# Side-chain swaps in a minibinder against a plant uL6 domain protein

The target is the large ribosomal subunit protein uL6 alpha-beta domain-containing protein from Magnoliopsida.

Target sequence: MSIEAKYFRFLKIVGVGFKARAEAGGRMLFLKLGYSHEVELTVPPAVRVFCFKPNIVCCTGIHLQRVAQFAASVRSCKPPEVYKGKGILYLDEVVKKKPGKKSK

Starting binder sequence: GIRRELRRIRKIARRGVKRLKKFKGSALAKFYIRLIRKNARIFVRMVEEDLEQGLDEENRFTEESVKLFRRLFRSMVRDNIRDVEAQ

Co-folded model of the target and the binder:
């Protein structure tokens, strides 16, 4: 049915081969994070997800806290590494390290 | 194409902000103005960077994905305006 979008929270996925896809009209999120299987997340009713490109996850919904909580759940699947910077970051989370610490 | 969709997203943001500015003294309107501007800026910048850097065919924005954001963003702006009008 119609998806109400009042709040957006953007996440960026950093890492070679790391990708996301949204399924079931934004009710399921699948993450390729270097594990032998995809991480599967069920999106709660007040939230919908969109992957505008494979390395971007956008969490939307009508409840700010529920959108933020789900976005935090996504990020915690692979928190950003200090050394290589691989992982899932909030888009406004600026943890830019010197290039020598990125991907190896 | 994609650049036309980006122009439409900017236009939605400008019109929504203009409309919300008519509600002087509304903390909610001020909050929504910031939200509209932030979301439009973030998304448009992401797409522009993608266009400039040359595209990996599997990891790029498509016209369809930008249109999807435009539709969702327009819906968000409309809902923001309705919330303020209902105060």
């Amino acid at each position: 049915m119609s998806i109400e979008a009042k709040y957006f929270r953007f996440l960026k996925i950093v890492g070679v081969g790391f990708k996301a896809r949204a399924e079931a009209g934004g009710r399921m999120l699948f993450l390729k994070l270097g594990y032998s299987h995809e991480v599967e997340l069920t999106v709660p009713p007040a939230v919908r997800v969109f992957c505008f490109k494979p390395n971007i996850v956008c969490c939307t919904g009508i409840h700010l806290q529920r959108v933020a909580q789900f976005a935090a759940s996504v990020r915690s699947c692979k928190p950003p590494e200090v050394y290589k910077g691989k992982g899932i970051l909030y888009l406004d989370e600026v943890v830019k390290k010197k290039p020598g610490k990125k991907s190896k | 194409g994609i650049r036309r969709e980006l122009r439409r997203i900017r236009k939605i943001a400008r019109r929504g902000v203009k409309r919300l500015k008519k509600f002087k003294g509304s903390a909610l309107a001020k909050f929504y103005i910031r939200l509209i501007r932030k979301n439009a800026r973030i998304f448009v910048r992401m797409v522009e960077e993608d266009l400039e850097q040359g595209l990996d065919e599997e990891n790029r924005f498509t016209e369809e994905s930008v249109k999807l954001f435009r539709r969702l963003f327009r819906s968000m702006v409309r809902d923001n305006i309705r919330d303020v009008e209902a105060q």

All structures and binding effects described here are computed predictions, not measurements.

## Contacts with target Lys53, Glu4 and Lys6

D50L, in binder helix 2, seems to diminish predicted affinity. Asp50 forms a salt bridge with target Lys53, which leucine cannot do, and the variant cannot be placed reliably on the target. The lost charge pair is a plausible cause. The starting binder remains the parent, meaning the best design so far and the basis for the next swap.

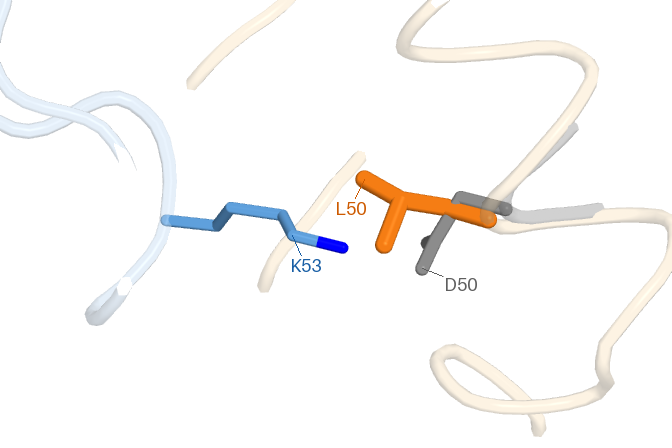
D50L is overlaid on the parent's pose near target Lys53, with the old side chain gray, the new one orange and the target residue blue. Throughout, dashed lines are the polar contacts of just the one model drawn; the text follows the consensus of the predictions, so the two can differ.

For D79L, in helix 3, predicted binding to the target is higher. Asp79 holds a negative charge close to that of target Glu4, whereas leucine rests against target Glu4 and Lys6. The swap probably relieves repulsion while adding contact with the hydrocarbon portions of those side chains. This design becomes the parent.

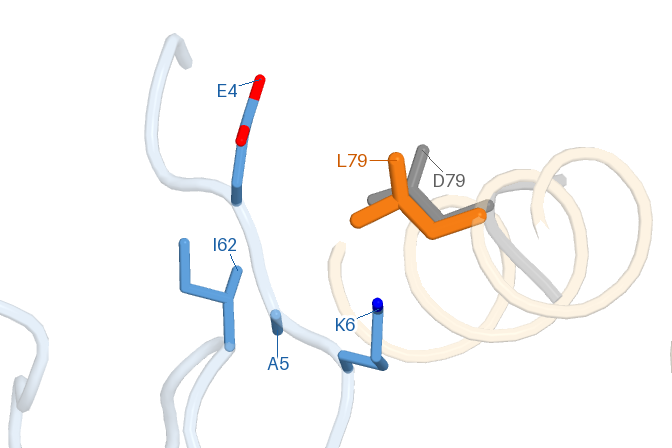
D79L is shown with target Glu4, Ala5, Lys6 and Ile62.

The binder is next altered by N80Q, also in helix 3, and its modelled grip tightens. Asn80 only grazes target Lys6, but glutamine, one methylene longer, hydrogen-bonds to that residue's backbone, which may explain the gain. Binder Tyr32, Leu79 and Asp83 also pick up packing against target Tyr7, Ala5 and Lys6, respectively, although binder Met76 loses its backbone hydrogen bond to target Ala5. The swap is carried forward.

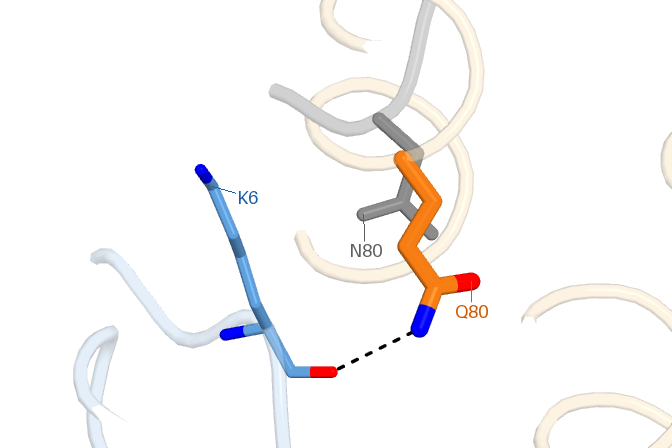
N80Q is shown with target Lys6.

## The aromatic patch and binder helix 2

Variant M76W, in helix 3, has greatly decreased predicted affinity relative to the parent. Met76 lies against target Ala5, Lys6 and Phe8; with tryptophan there, no dependable binding arrangement emerges. The rigid indole is probably too bulky for a spot where the two backbones approach closely. The parent is retained.

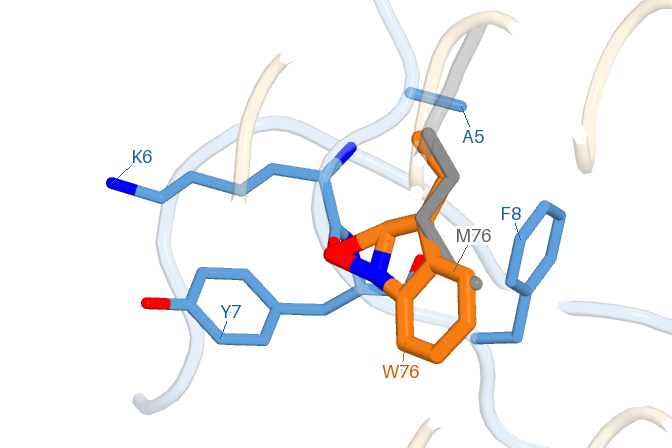
M76W is shown with target Ala5, Lys6, Tyr7 and Phe8.

R45E, in helix 2, seems to leave predicted affinity intact. Neither arginine nor glutamate makes a lasting contact with the target here, which likely explains why even a charge reversal matters little. Binder Leu79 loses its contact with target Ala5 at no evident cost. The swap is not kept.

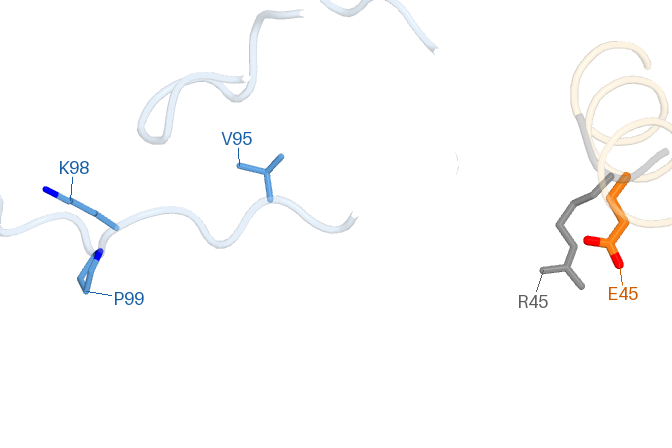
R45E is shown with target Val95, Lys98 and Pro99.

For N39S, in the same helix, computed binding is lower. Asn39 sits against the ring of target Phe8, which the shorter serine scarcely reaches. A new contact between binder Met76 and target Tyr7 apparently fails to compensate, suggesting that even a polar side chain can contribute useful packing. Asn39 stays.

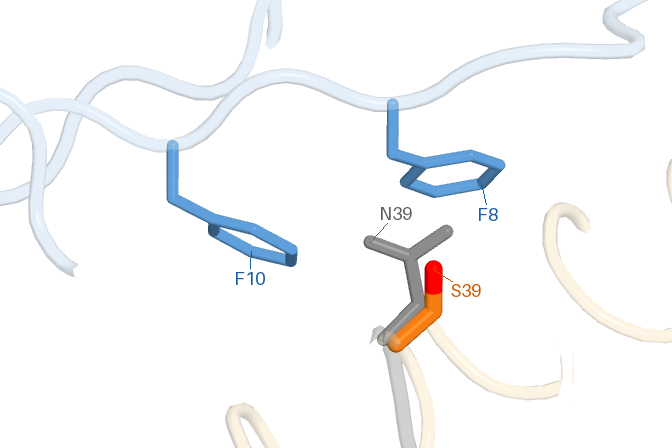
N39S is shown with target Phe8 and Phe10.

Helix 2 is then altered by F43W, and the binder's predicted grip loosens sharply. Tryptophan touches target Phe10 and Phe52 just as phenylalanine does, but the surroundings change. Binder Ile42 and Met46 both lose contact with target Phe10, and binder Ser65 loses its hydrogen bond to the backbone of target Phe52. Although binder Asn59 gains a backbone hydrogen bond with target Lys53, the larger ring seems to wedge apart a closely fitted cluster. The parent keeps Phe43.

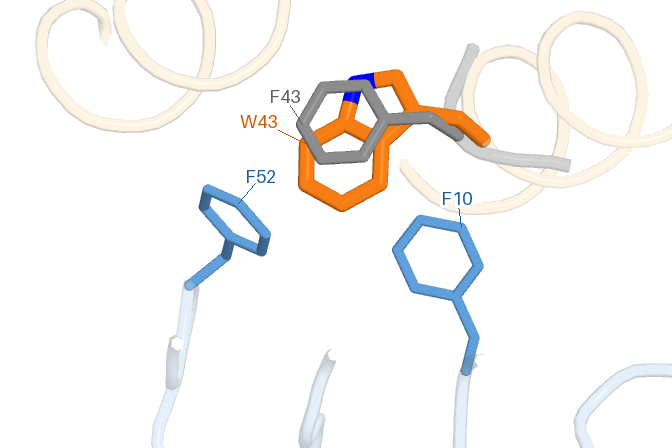
F43W is shown with target Phe10 and Phe52.

Variant E52Q, further along helix 2, roughly matches the parent in expected affinity. Binder position 52 has no persistent target partner with or without its charge. The backbone hydrogen bond between binder Asn59 and target Lys53 appears again, without evident benefit, and the swap is set aside.

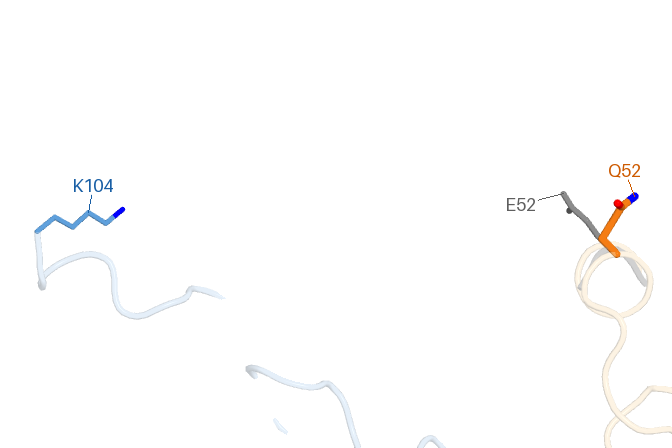
E52Q is shown with target Lys104.

K38R, also in helix 2, appears to preserve predicted affinity. Both lysine and arginine form a salt bridge with target Asp92 while sitting near the positive charge of target Arg9, although arginine lacks lysine's additional packing against Asp92. The balance of attraction and repulsion is presumably similar, and the parent is unchanged.

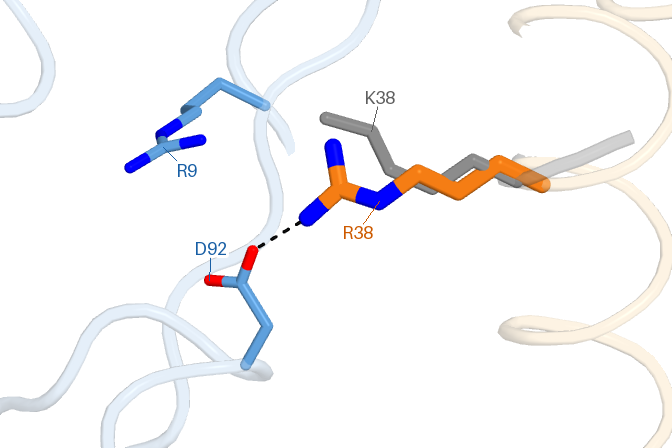
K38R is shown with target Arg9 and Asp92.

## Binder helix 3 beside target Ala5

For M76A, modelled binding to the target is higher. Methionine touches target Ala5, Lys6 and Phe8; alanine keeps the packing with the latter two and restores the backbone-to-backbone hydrogen bond with Ala5. Binder Tyr32 gains a hydrogen bond to target Tyr7, and binder Leu72 settles against target Ala5. In exchange, binder Phe31, Phe73 and Leu79 lose contact with target Tyr7, Phe8 and Glu4, respectively. Taken with M76W, the result suggests that a small side chain lets the helix sit snugly against the target backbone. This design becomes the parent, carrying D79L and N80Q with it.

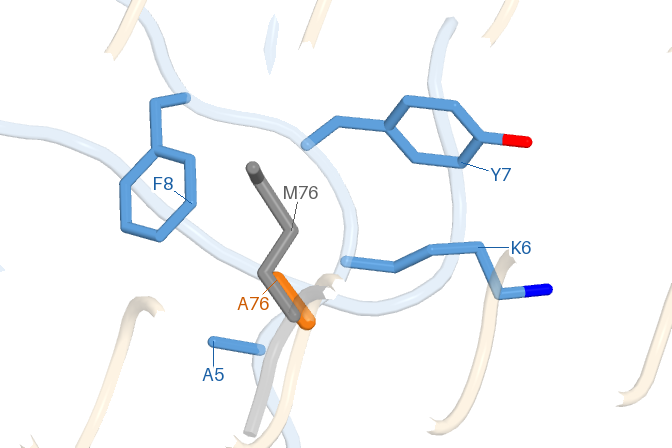
M76A is shown with target Ala5, Lys6, Tyr7 and Phe8.

The neighboring position is altered by S75N, and the predicted grip stays about as it was. Ser75 only brushes target Ala5. Asparagine extends toward target Ile3 and Glu4 as well, but all of these contacts are glancing, probably too light to matter. The parent keeps serine.

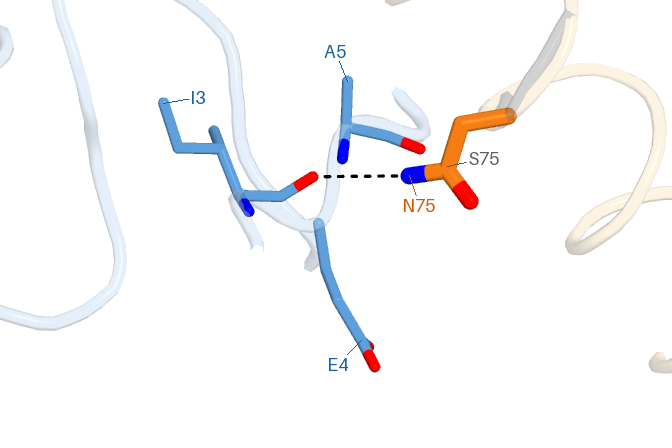
S75N is shown with target Ile3, Glu4 and Ala5.

Variant S75W is about level with the parent in computed affinity. Unlike serine, tryptophan makes substantial contact with target Glu4 and Ala5, and binder Arg71 now meets target Met1. The contacts do not explain why this extra packing brings no gain. The swap is not adopted.

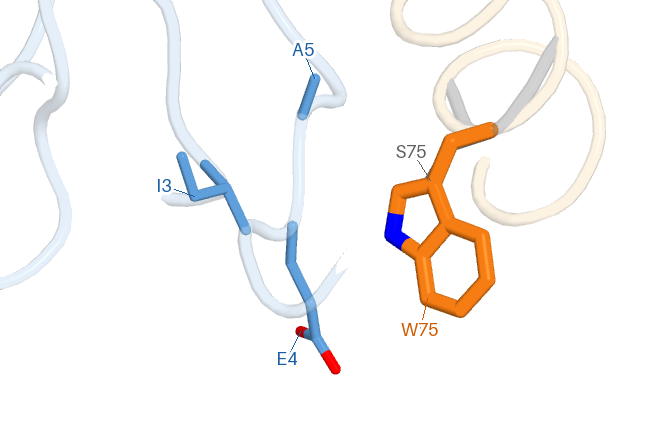
S75W is shown with target Ile3, Glu4 and Ala5.

## Contacts with the target's loops and Lys6

K38A, in helix 2, seems to leave modelled affinity intact. The salt bridge from Lys38 to target Asp92 disappears, and alanine finds no regular partner. Since lysine, arginine and alanine perform alike, the bridge probably contributes little overall, perhaps because nearby target Arg9 offsets it. Lys38 remains in the parent.

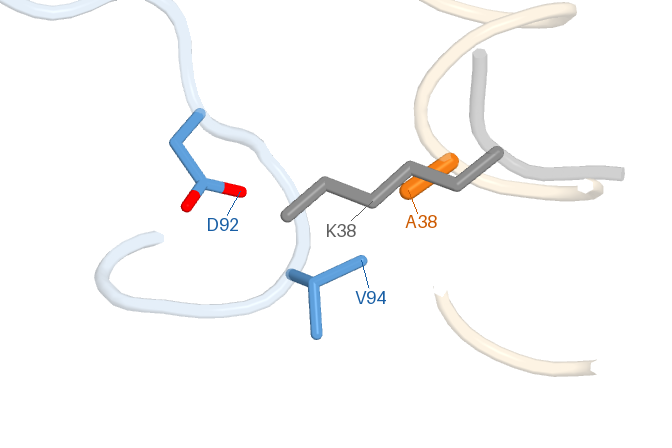
K38A is shown with target Asp92 and Val94.

For N59D, in the loop between binder helices 2 and 3, predicted binding is steady. Asn59 leans on target Lys53 and Asn55, whereas aspartate makes a backbone hydrogen bond with Lys53 and forms no salt bridge. One modest interaction appears to replace another, and the swap is not carried forward.

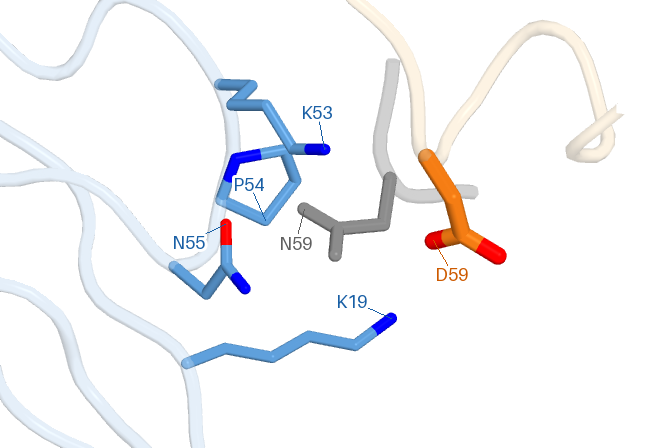
N59D is shown with target Lys19, Lys53, Pro54 and Asn55.

Helix 2 is altered by I42F, leaving the expected grip much the same. Isoleucine contacts target Phe10 and Leu91, while phenylalanine contacts target Leu91 and Asp92. The ring seems to find room toward that loop, trading one surface for another. Ile42 is retained.

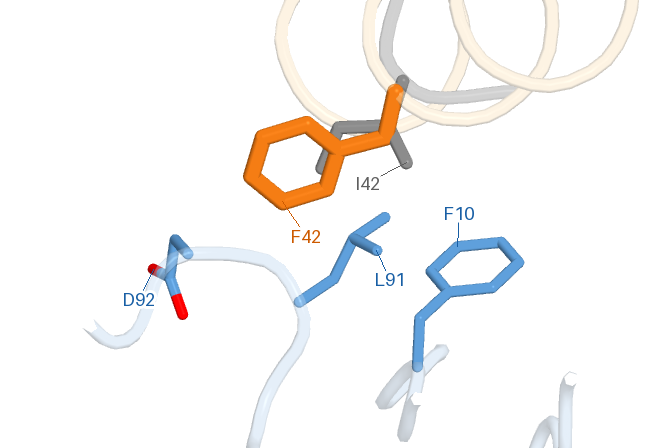
I42F is shown with target Phe10, Leu91 and Asp92.

Variant D83E, in helix 3, has predicted affinity comparable to the parent's. Both acids form a salt bridge with target Lys6, whose flexible side chain can presumably accommodate either length. The parent keeps Asp83.

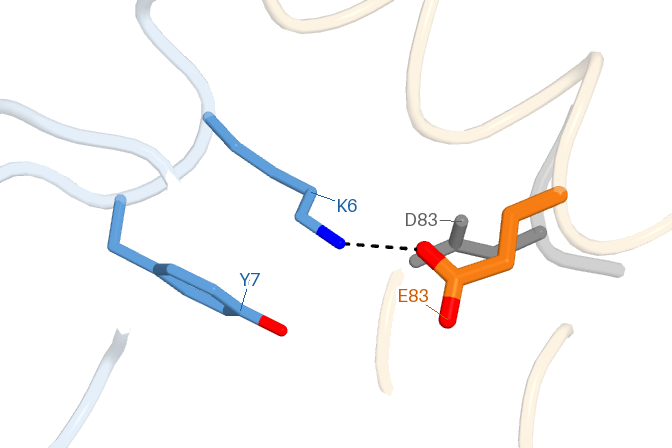
D83E is shown with target Lys6 and Tyr7.

## The whole interface

The best design overall combines M76A, D79L and N80Q. It is predicted to bind far better than the starting binder, and its interface is modelled with confidence.

Final binder sequence: GIRRELRRIRKIARRGVKRLKKFKGSALAKFYIRLIRKNARIFVRMVEEDLEQGLDEENRFTEESVKLFRRLFRSAVRLQIRDVEAQ

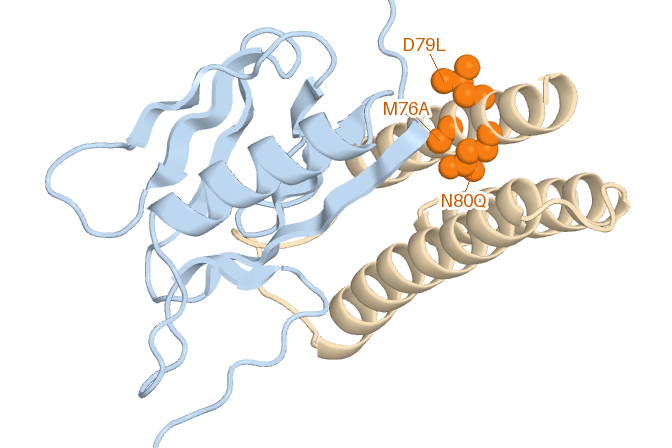
The final complex is shown with the target pale blue, the binder pale orange and the side chains from M76A, D79L and N80Q as orange spheres.

The predictions favor a closely fitted hydrophobic face over target Phe8, Phe10, Phe50, Phe52 and Leu91. Binder Ile42, Phe43, Met46, Phe61, Leu68, Phe69 and Leu72 supply it, though only the first two are varied here. Position 43 strongly prefers phenylalanine to tryptophan, while position 42 accepts isoleucine or phenylalanine. Beside them, position 39 does better with asparagine, which reaches target Phe8, than with serine.

Along target Glu4 to Phe8, the predictions favor a small residue at binder position 76, leucine over aspartate at 79, and a glutamine at 80 that can hydrogen-bond to the backbone of target Lys6. Binder Asp50 is worth keeping opposite target Lys53, and either acid at binder position 83 pairs with target Lys6. The swaps tried at binder positions 38, 45, 52, 59 and 75 make little difference. The models most strongly disfavor tryptophan at binder positions 43 and 76, where the fit appears to leave no room for extra bulk.